Substitutions in a minibinder against Arabidopsis Dirigent protein 3

The target is Dirigent protein 3 from Arabidopsis thaliana.

Target sequence: GKNGEDFARTINRKHLGLGKKEKLTHLRVYWHDIVTGRNPSSIRIQGPVAKYSSSSYFGSITMIDNALTLDVPINSTVVGQAQGMYVGAAQKEIGLLMAMNLAFKTGKYNGSTITILGRNTVMSKVREMPVVGGSGMFRFARGYVEARTKLFDMKTGDATVESNCYILHY

Starting binder sequence: RFRLEKGDDGRDLIYLFDDDDDDDDDDARRLLRALEENGNATIVVFDDDVRSSLLAAVFAYFFRNHL

Predicted starting complex, target first:
């Protein structure tokens, strides 16, 4: 062809459901970061830079596979997993980069995901992080998650975080 | 303000909540003292109305003592 670009074409938005009215879905799940014990759900793979190790945690990287439950207790019904990492991304305060997928395992959203990429100021009462996309029923999703810490174990650092997800999707 | 309760496993629970007391600096100092005396045995429960200054004090204490 004249342009030599046969790998792309414009398609009708309705082919992928973009002609429908967008839905706003609210999900409330409890995210459990378990850093100790025999079966931790999160593992530090890179410690903070030594200069920041008692302050901002800058340079740290933690891999997670955290349970998402219906209620605050960790033994509540599991509805999915939050999988990804969080990174100490600020030098002068504790500001984490959260990069994770919420992968749902029950109900009508089983097999669907939302993707969160955002800043988590864990010392704030309320913080929010963008939903930058999703898969399955959440294809083309956007929105945000409002996070509130509900339980914090002073001995271990284990945390339970209430996550209210507001998801705009078709 | 905060209050202590005994948890199911014998560990103390600290409930952080807001009240009408104007003496916010004393509350934060009292909380930090309680954490220094009991911190490693304590699970902190955050009520929805918790004052941000008290919540920040909990995390500042934890990160100072565990990093």
């Amino acid at each position: 062809g004249k342009n030599g670009e046969d790998f792309a074409r414009t398609i009708n938005r309705k082919h992928l459901g973009l002609g429908k009215k967008e839905k706003l879905t609210h999900l409330r799940v409890y995210w459990h970061d378990i850093v100790t014990g025999r079966n931790p759900s999160s593992i530090r793979i890179q410690g903070p830079v030594a200069k920041y190790s008692s302050s901002s945690y800058f340079g740290s990287i933690t891999m997670i596979d955290n349970a998402l439950t219906l209620d605050v207790p960790i033994n509540s019904t599991v509805v999915g997993q939050a999988q990804g990492m969080y990174v100490g991304a600020a030098q002068k305060e504790i500001g984490l980069l959260m990069a994770m997928n919420l992968a749902f395992k029950t109900g009508k959203y089983n097999g669907s995901t939302i993707t969160i990429l955002g800043r988590n100021t864990v010392m704030s009462k309320v913080r929010e992080m963008p939903v930058v996309g999703g898969s399955g029923m959440f294809r083309f999703a956007r929105g945000y998650v409002e996070a509130r810490t509900k339980l914090f174990d002073m001995k271990t650092g284990d945390a339970t975080v209430e996550s209210n997800c507001y998801i705009l999707h078709y | 303000r905060f209050r202590l309760e005994k948890g199911d496993d014998g560990r103390d629970l600290i409930y952080l909540f807001d009240d009408d007391d104007d003496d916010d600096d004393d509350d934060a100092r009292r909380l930090l003292r309680a954490l220094e005396e009991n911190g490693n045995a304590t699970i902190v429960v955050f009520d929805d109305d918790v004052r941000s200054s008290l919540l920040a004090a909990v995390f500042a204490y934890f990160f100072r003592n565990h990093l």

All structures here are computed models, and all binding outcomes are predictions rather than measurements.

1. G39P, T42V, A56Y and F62Y together are predicted to bind far better than the starting sequence. The starting binder cannot be placed reliably on the target, whereas this design can. Binder Tyr62 lies against target Phe152, Met154 and Gly157, binder Tyr56 against target Met123, and binder Val42 against target Asp153, while binder Pro39 only grazes target Met154 and Lys155. Covering nonpolar side chains with aromatic rings plausibly helps, but no single substitution can be credited. This design becomes the parent.

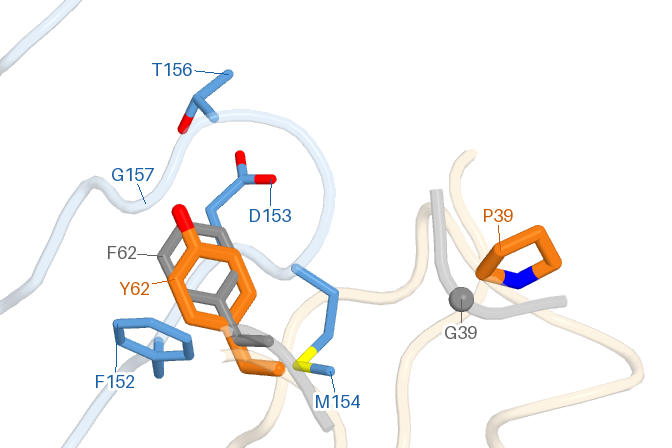
F62Y and G39P near target Phe152, Met154 and Gly157, with old side chains gray, new ones orange and target residues blue. These views use one predicted model apiece and draw its polar contacts as dashes; the text follows the consensus of the predictions, so the two can differ.

2. Should the binder carry N40D, Y62F and L67N, its predicted affinity holds about steady. Binder Asp40 meets target Lys155 as asparagine did, and binder Phe62 keeps the tyrosine's partners while adding target Thr156. The binder's terminal Asn67 retains target Ser54 but gives up Tyr57. Small gains and losses, here and elsewhere, may cancel. The parent is retained.

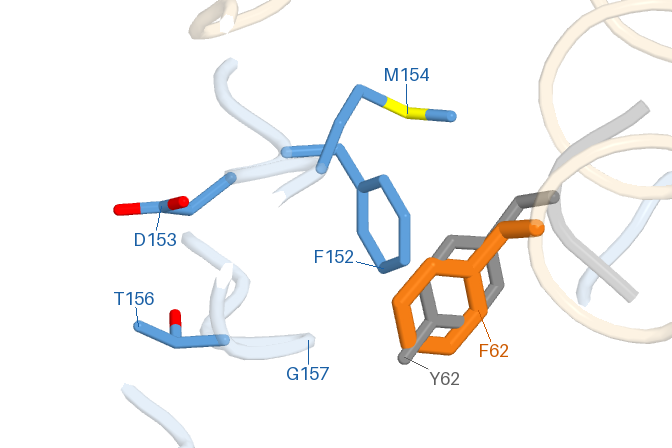
Y62F beside target Phe152, Met154, Thr156 and Gly157.

3. The modeled interaction between the target and the variant with D27A, Y62F and L67N is essentially unaffected. Binder position 27, in the first helix, makes no lasting contact as either residue, and binder Phe62 occupies the tyrosine's site. Binder Asn67 now leaves both target Ser54 and Tyr57, which suggests that the terminal leucine's contacts are dispensable. None of these substitutions is kept.

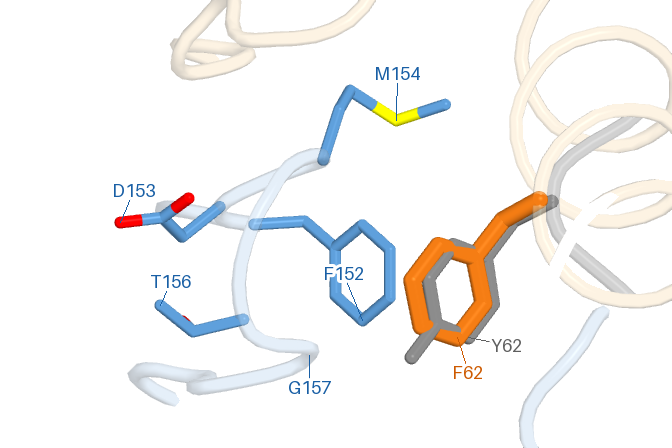
Y62F with target Phe152, Asp153 and Met154.

4. Y62F, examined alone, slightly impairs predicted binding. The ring still rests on target Phe152 and Met154, but binder His66 trades its hydrogen bond to the target Met154 backbone for one to target Tyr57. Binder Val50 also loses its backbone hydrogen bond to target Lys125. The hydroxyl may help to seat the second helix, though only modestly, since designs 2 and 3 tolerate its removal. The parent keeps Tyr62.

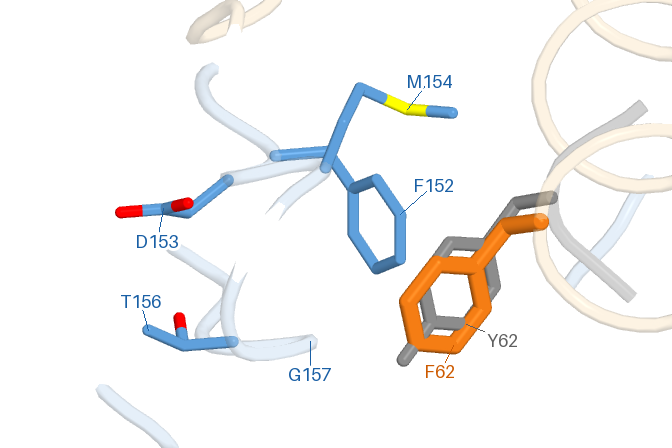
Y62F next to target Phe152, Met154 and Gly157.

5. R11S appears highly detrimental to predicted binding. In the parent, Arg11 reaches from the binder's second strand to form a salt bridge with target Asp153. Serine is short and uncharged, and with it the binder has no dependable position on the target. The charge pair probably helps to anchor the complex, and Arg11 stays.

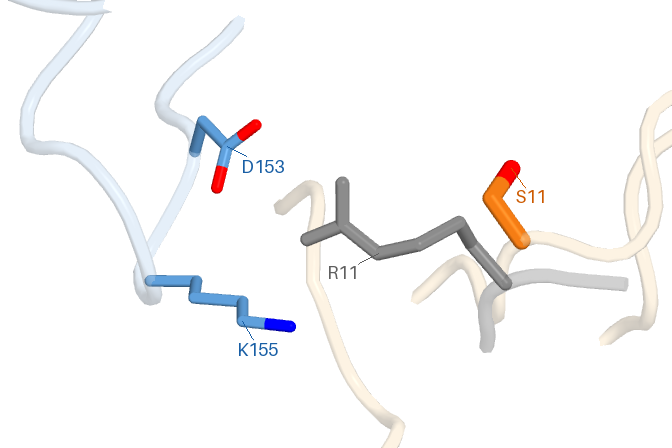
R11S near target Asp153 and Lys155.

6. For S52Y with H66Y, the prediction is far worse binding. In the parent's second helix, Ser52 brushes target Lys125 and His66 hydrogen bonds to the backbone of target Met154. With both tyrosines, no well-defined complex emerges. Either larger ring might crowd the interface, but their effects cannot be separated, and both are discarded.

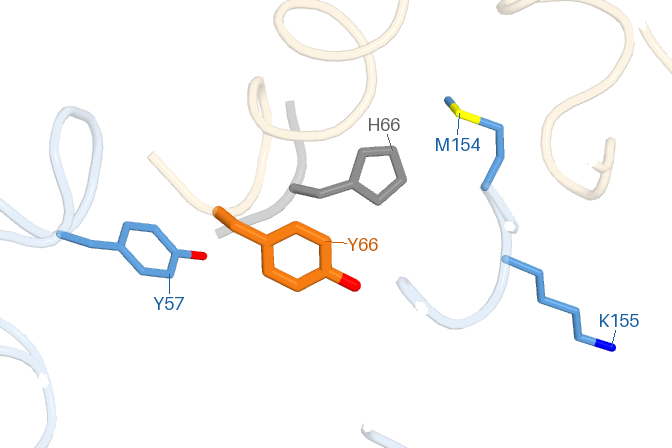
H66Y among target Tyr57, Met154 and Lys155.

7. Should the binder carry N40D and S52E, its affinity is expected to rise. Where serine made marginal contact, binder Glu52 lies along target Ser124 and Lys125 and accepts a hydrogen bond from the latter's backbone. Binder Asp40 remains against target Lys155, and binder Leu35 gains contact with target Met154. Both new carboxylates suit their lysine neighbors, but Glu52 is the likelier contributor, as N40D also occurs in the neutral design 2. This design becomes the parent.

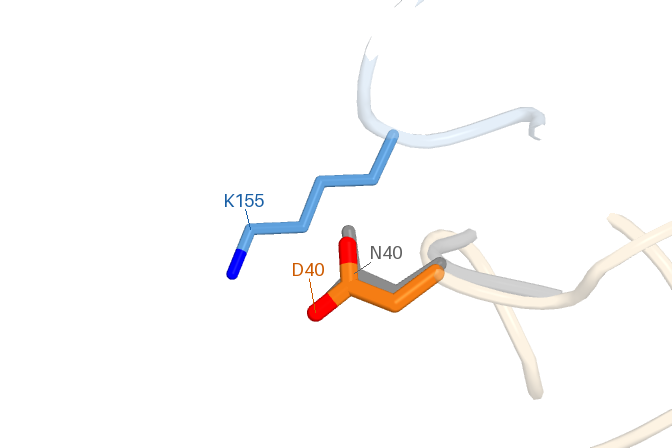
N40D beside target Lys155.

8. The predicted interaction between the target and the L55I variant suffers greatly. Binder residue 55, in the second helix, still contacts target Lys125, but the pairing between the two backbones shifts. Hydrogen bonds from binder Ala41 to target Met154 and from binder Ile43 to target Phe152 disappear, and binder Val42 pairs with Met154 instead. The β-branched isoleucine may alter how the helix packs and so displace the binder's third strand. Leu55 is retained.

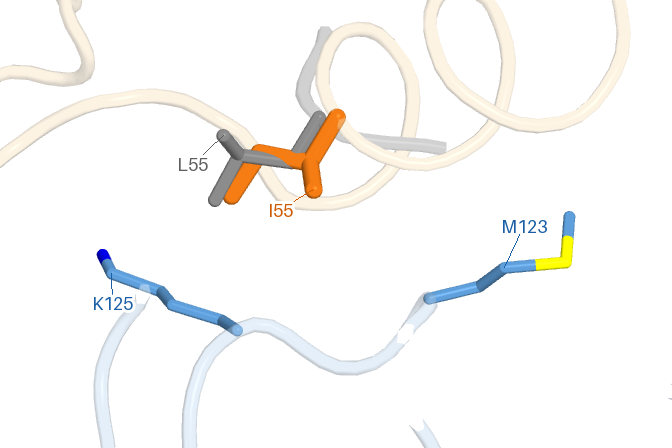
L55I near target Met123 and Lys125.

9. V58S, examined alone, severely impairs predicted binding. The parent's Val58, in the second helix, sits against target Met154, whereas the serine variant cannot be positioned with confidence. A small polar side chain probably leaves a gap in the nonpolar packing there, and it may also destabilize the binder's own fold. The parent is unchanged.

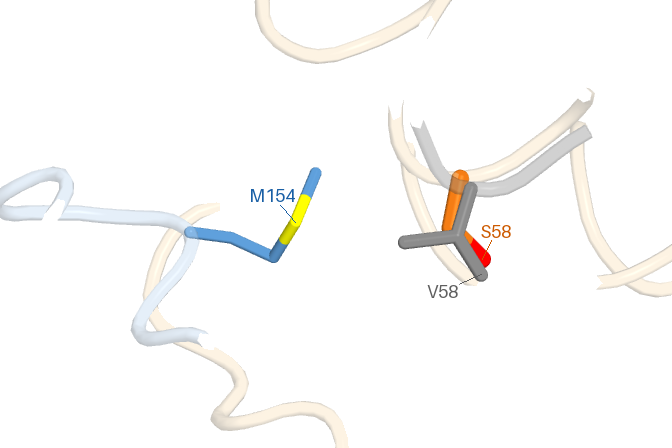
V58S beside target Met154.

10. The combination of R11H, D48Y and L55Y appears detrimental to modeled binding. Binder His11 loses the salt bridge to target Asp153. Binder Tyr48, in a loop, forfeits the aspartate's salt bridge to target Lys150, although it replaces a close approach of like charges at target Glu162 with a hydrogen bond. Binder Tyr55 reaches beyond target Lys125 to hydrogen bond with target Val122, Arg127 and Thr149, while the strand pairing slips as in design 8. The added contacts seemingly fail to repay the lost charge pairs and register, and the parent stands.

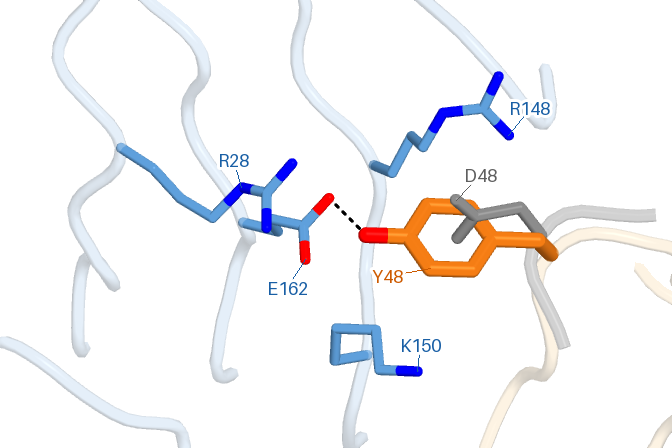
D48Y among target Arg28, Arg148, Lys150 and Glu162.

11. For A41W, V45N and D48Y, the prediction is far worse binding. Binder Trp41 lacks the alanine's backbone pairing with target Met154. Binder Asn45, in the third strand, hydrogen bonds to target Lys150 but loses the valine's backbone pairing with it. The salt bridges from binder positions 48 and 11 to target Lys150 and Asp153 also vanish. Disturbed strand pairing and lost charge pairs are again plausible causes, and nothing is carried forward.

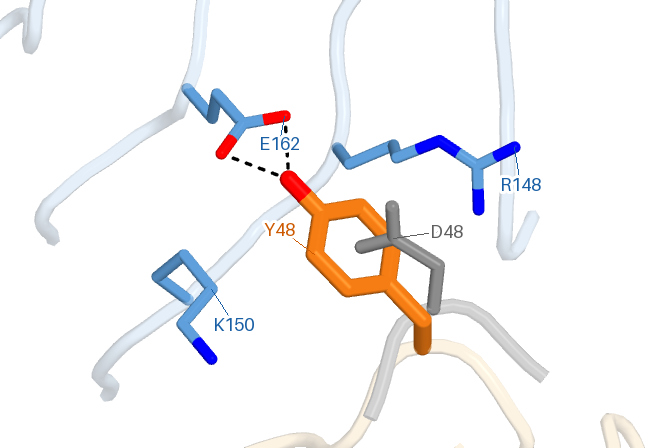
D48Y with target Arg148, Lys150 and Glu162.

12. Should the binder carry F46E, its predicted affinity rises. This binder loop residue only skims target Lys150, before and after, so direct contacts do not explain the gain. Glutamate may complement the positive charge of this part of the target, or suit an exposed loop better than phenylalanine. This design becomes the parent.

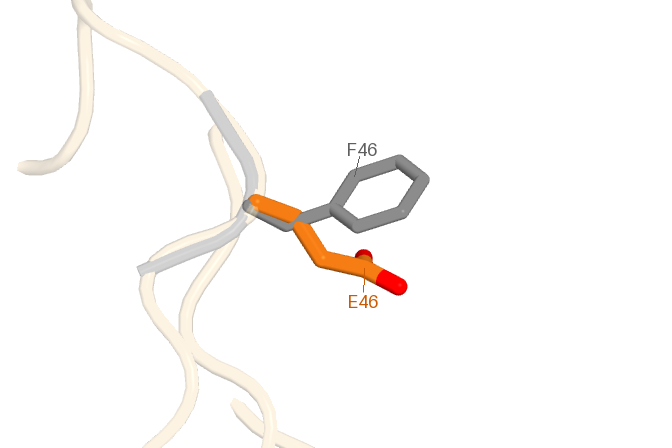
F46E, with no target residue near enough to be shown.

13. The modeled interaction between the target and the variant with D40W, F59L and F63W suffers greatly. Binder Trp40 still meets target Lys155, but without a complementary charge. In the second helix, binder Leu59 loses target Thr149, and binder Trp63 keeps target Tyr57 and Ile94 but loses Val122 and Met123. Hydrogen bonds from binder Val50 and Glu52 to target Lys125 go as well. The phenylalanines probably fit this largely nonpolar surface better, although no substitution is isolated. The parent is retained.

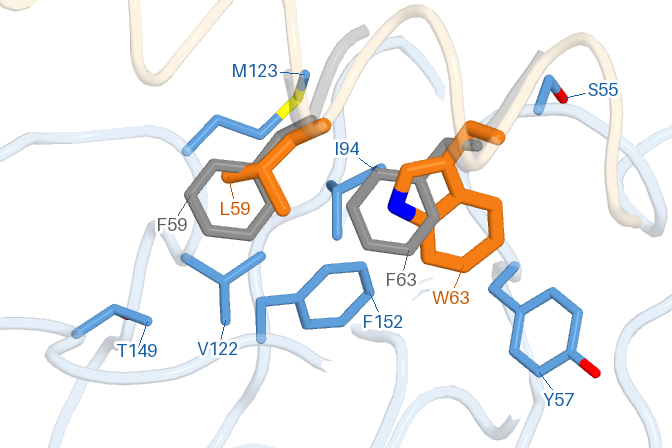
F63W and F59L against target Tyr57, Ile94, Val122, Met123, Thr149 and Phe152.

14. V50T, R51P and Y61W, examined together, slightly improve predicted binding. Binder Thr50 preserves the backbone hydrogen bond to target Lys125, binder Pro51 stays clear of the target as arginine did, and binder Trp61 takes the tyrosine's place on target Met154. Binder Val58 and Tyr62 lose touch with target Met154 and Gly157, respectively, so the contacts offer no clear explanation. Proline may stiffen the loop before the second helix. This design becomes the parent.

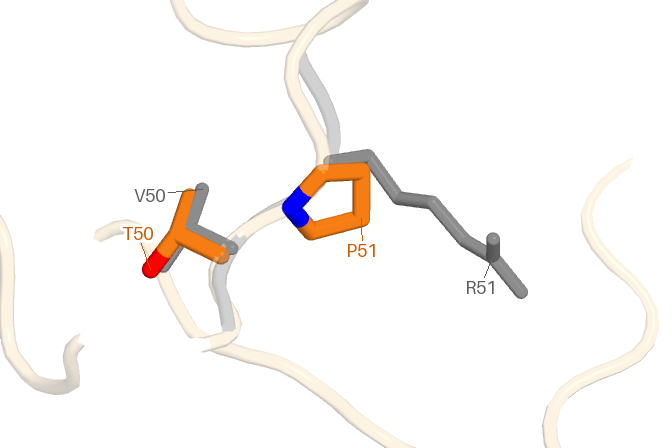
V50T and R51P, with no target residue close enough to appear.

15. L13I with R64E appears inconsequential for predicted binding. Neither binder position, in the second strand and second helix respectively, engages the target consistently before or after. Elsewhere, contact with target Leu151 passes from binder Val44 to Val42, and the backbone of binder Leu67 gains a hydrogen bond to target Ser54. The parent is kept.

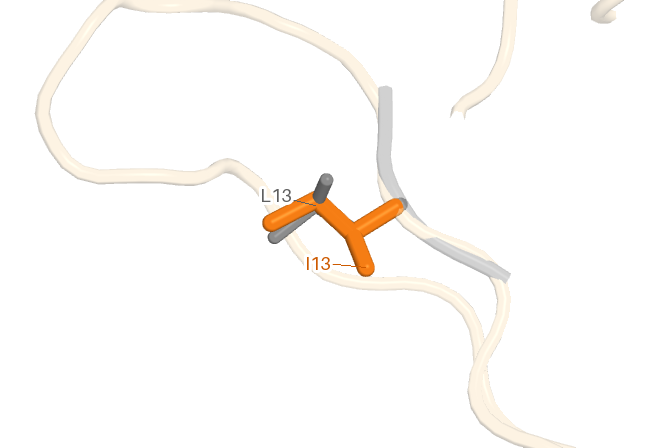
L13I, with no target residue within view.

The best design overall is design 14, which is predicted to bind far better than the starting sequence. It carries G39P, N40D, T42V, F46E, V50T, R51P, S52E, A56Y, Y61W and F62Y.

Final binder sequence: RFRLEKGDDGRDLIYLFDDDDDDDDDDARRLLRALEENPDAVIVVEDDDTPESLLYAVFAWYFRNHL

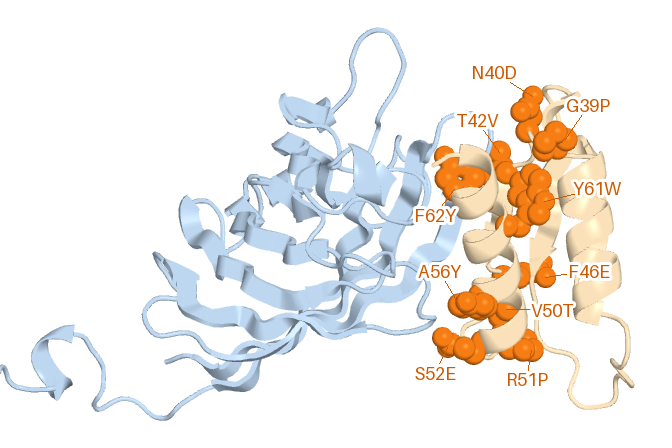
The final complex, with the target pale blue, the binder pale orange and side chains that differ from the start as orange spheres.

The predictions favor a binder that pairs its backbone with the target in a particular register, joining binder Ala41, Ile43 and Val45 to target Met154, Phe152 and Lys150. Beside this strand, they favor a helix with a nonpolar face: binder Tyr56, Phe59 and Phe63 around target Met123, binder Trp61 and Tyr62 on target Met154, and leucine and valine at binder positions 55 and 58. They also favor complementary charges, with binder Arg11 opposite target Asp153 and acidic residues at binder positions 40, 46, 48 and 52 near target Lys155, Lys150 and Lys125.

Binder positions 13, 27, 64 and 67 tolerate the substitutions tried. The predictions disfavor serine at binder position 11 or 58 and isoleucine at 55. They also disfavor combinations that bring larger aromatic rings to positions 40, 41, 48, 52, 55, 63 or 66, even where the new side chain reaches more of the target.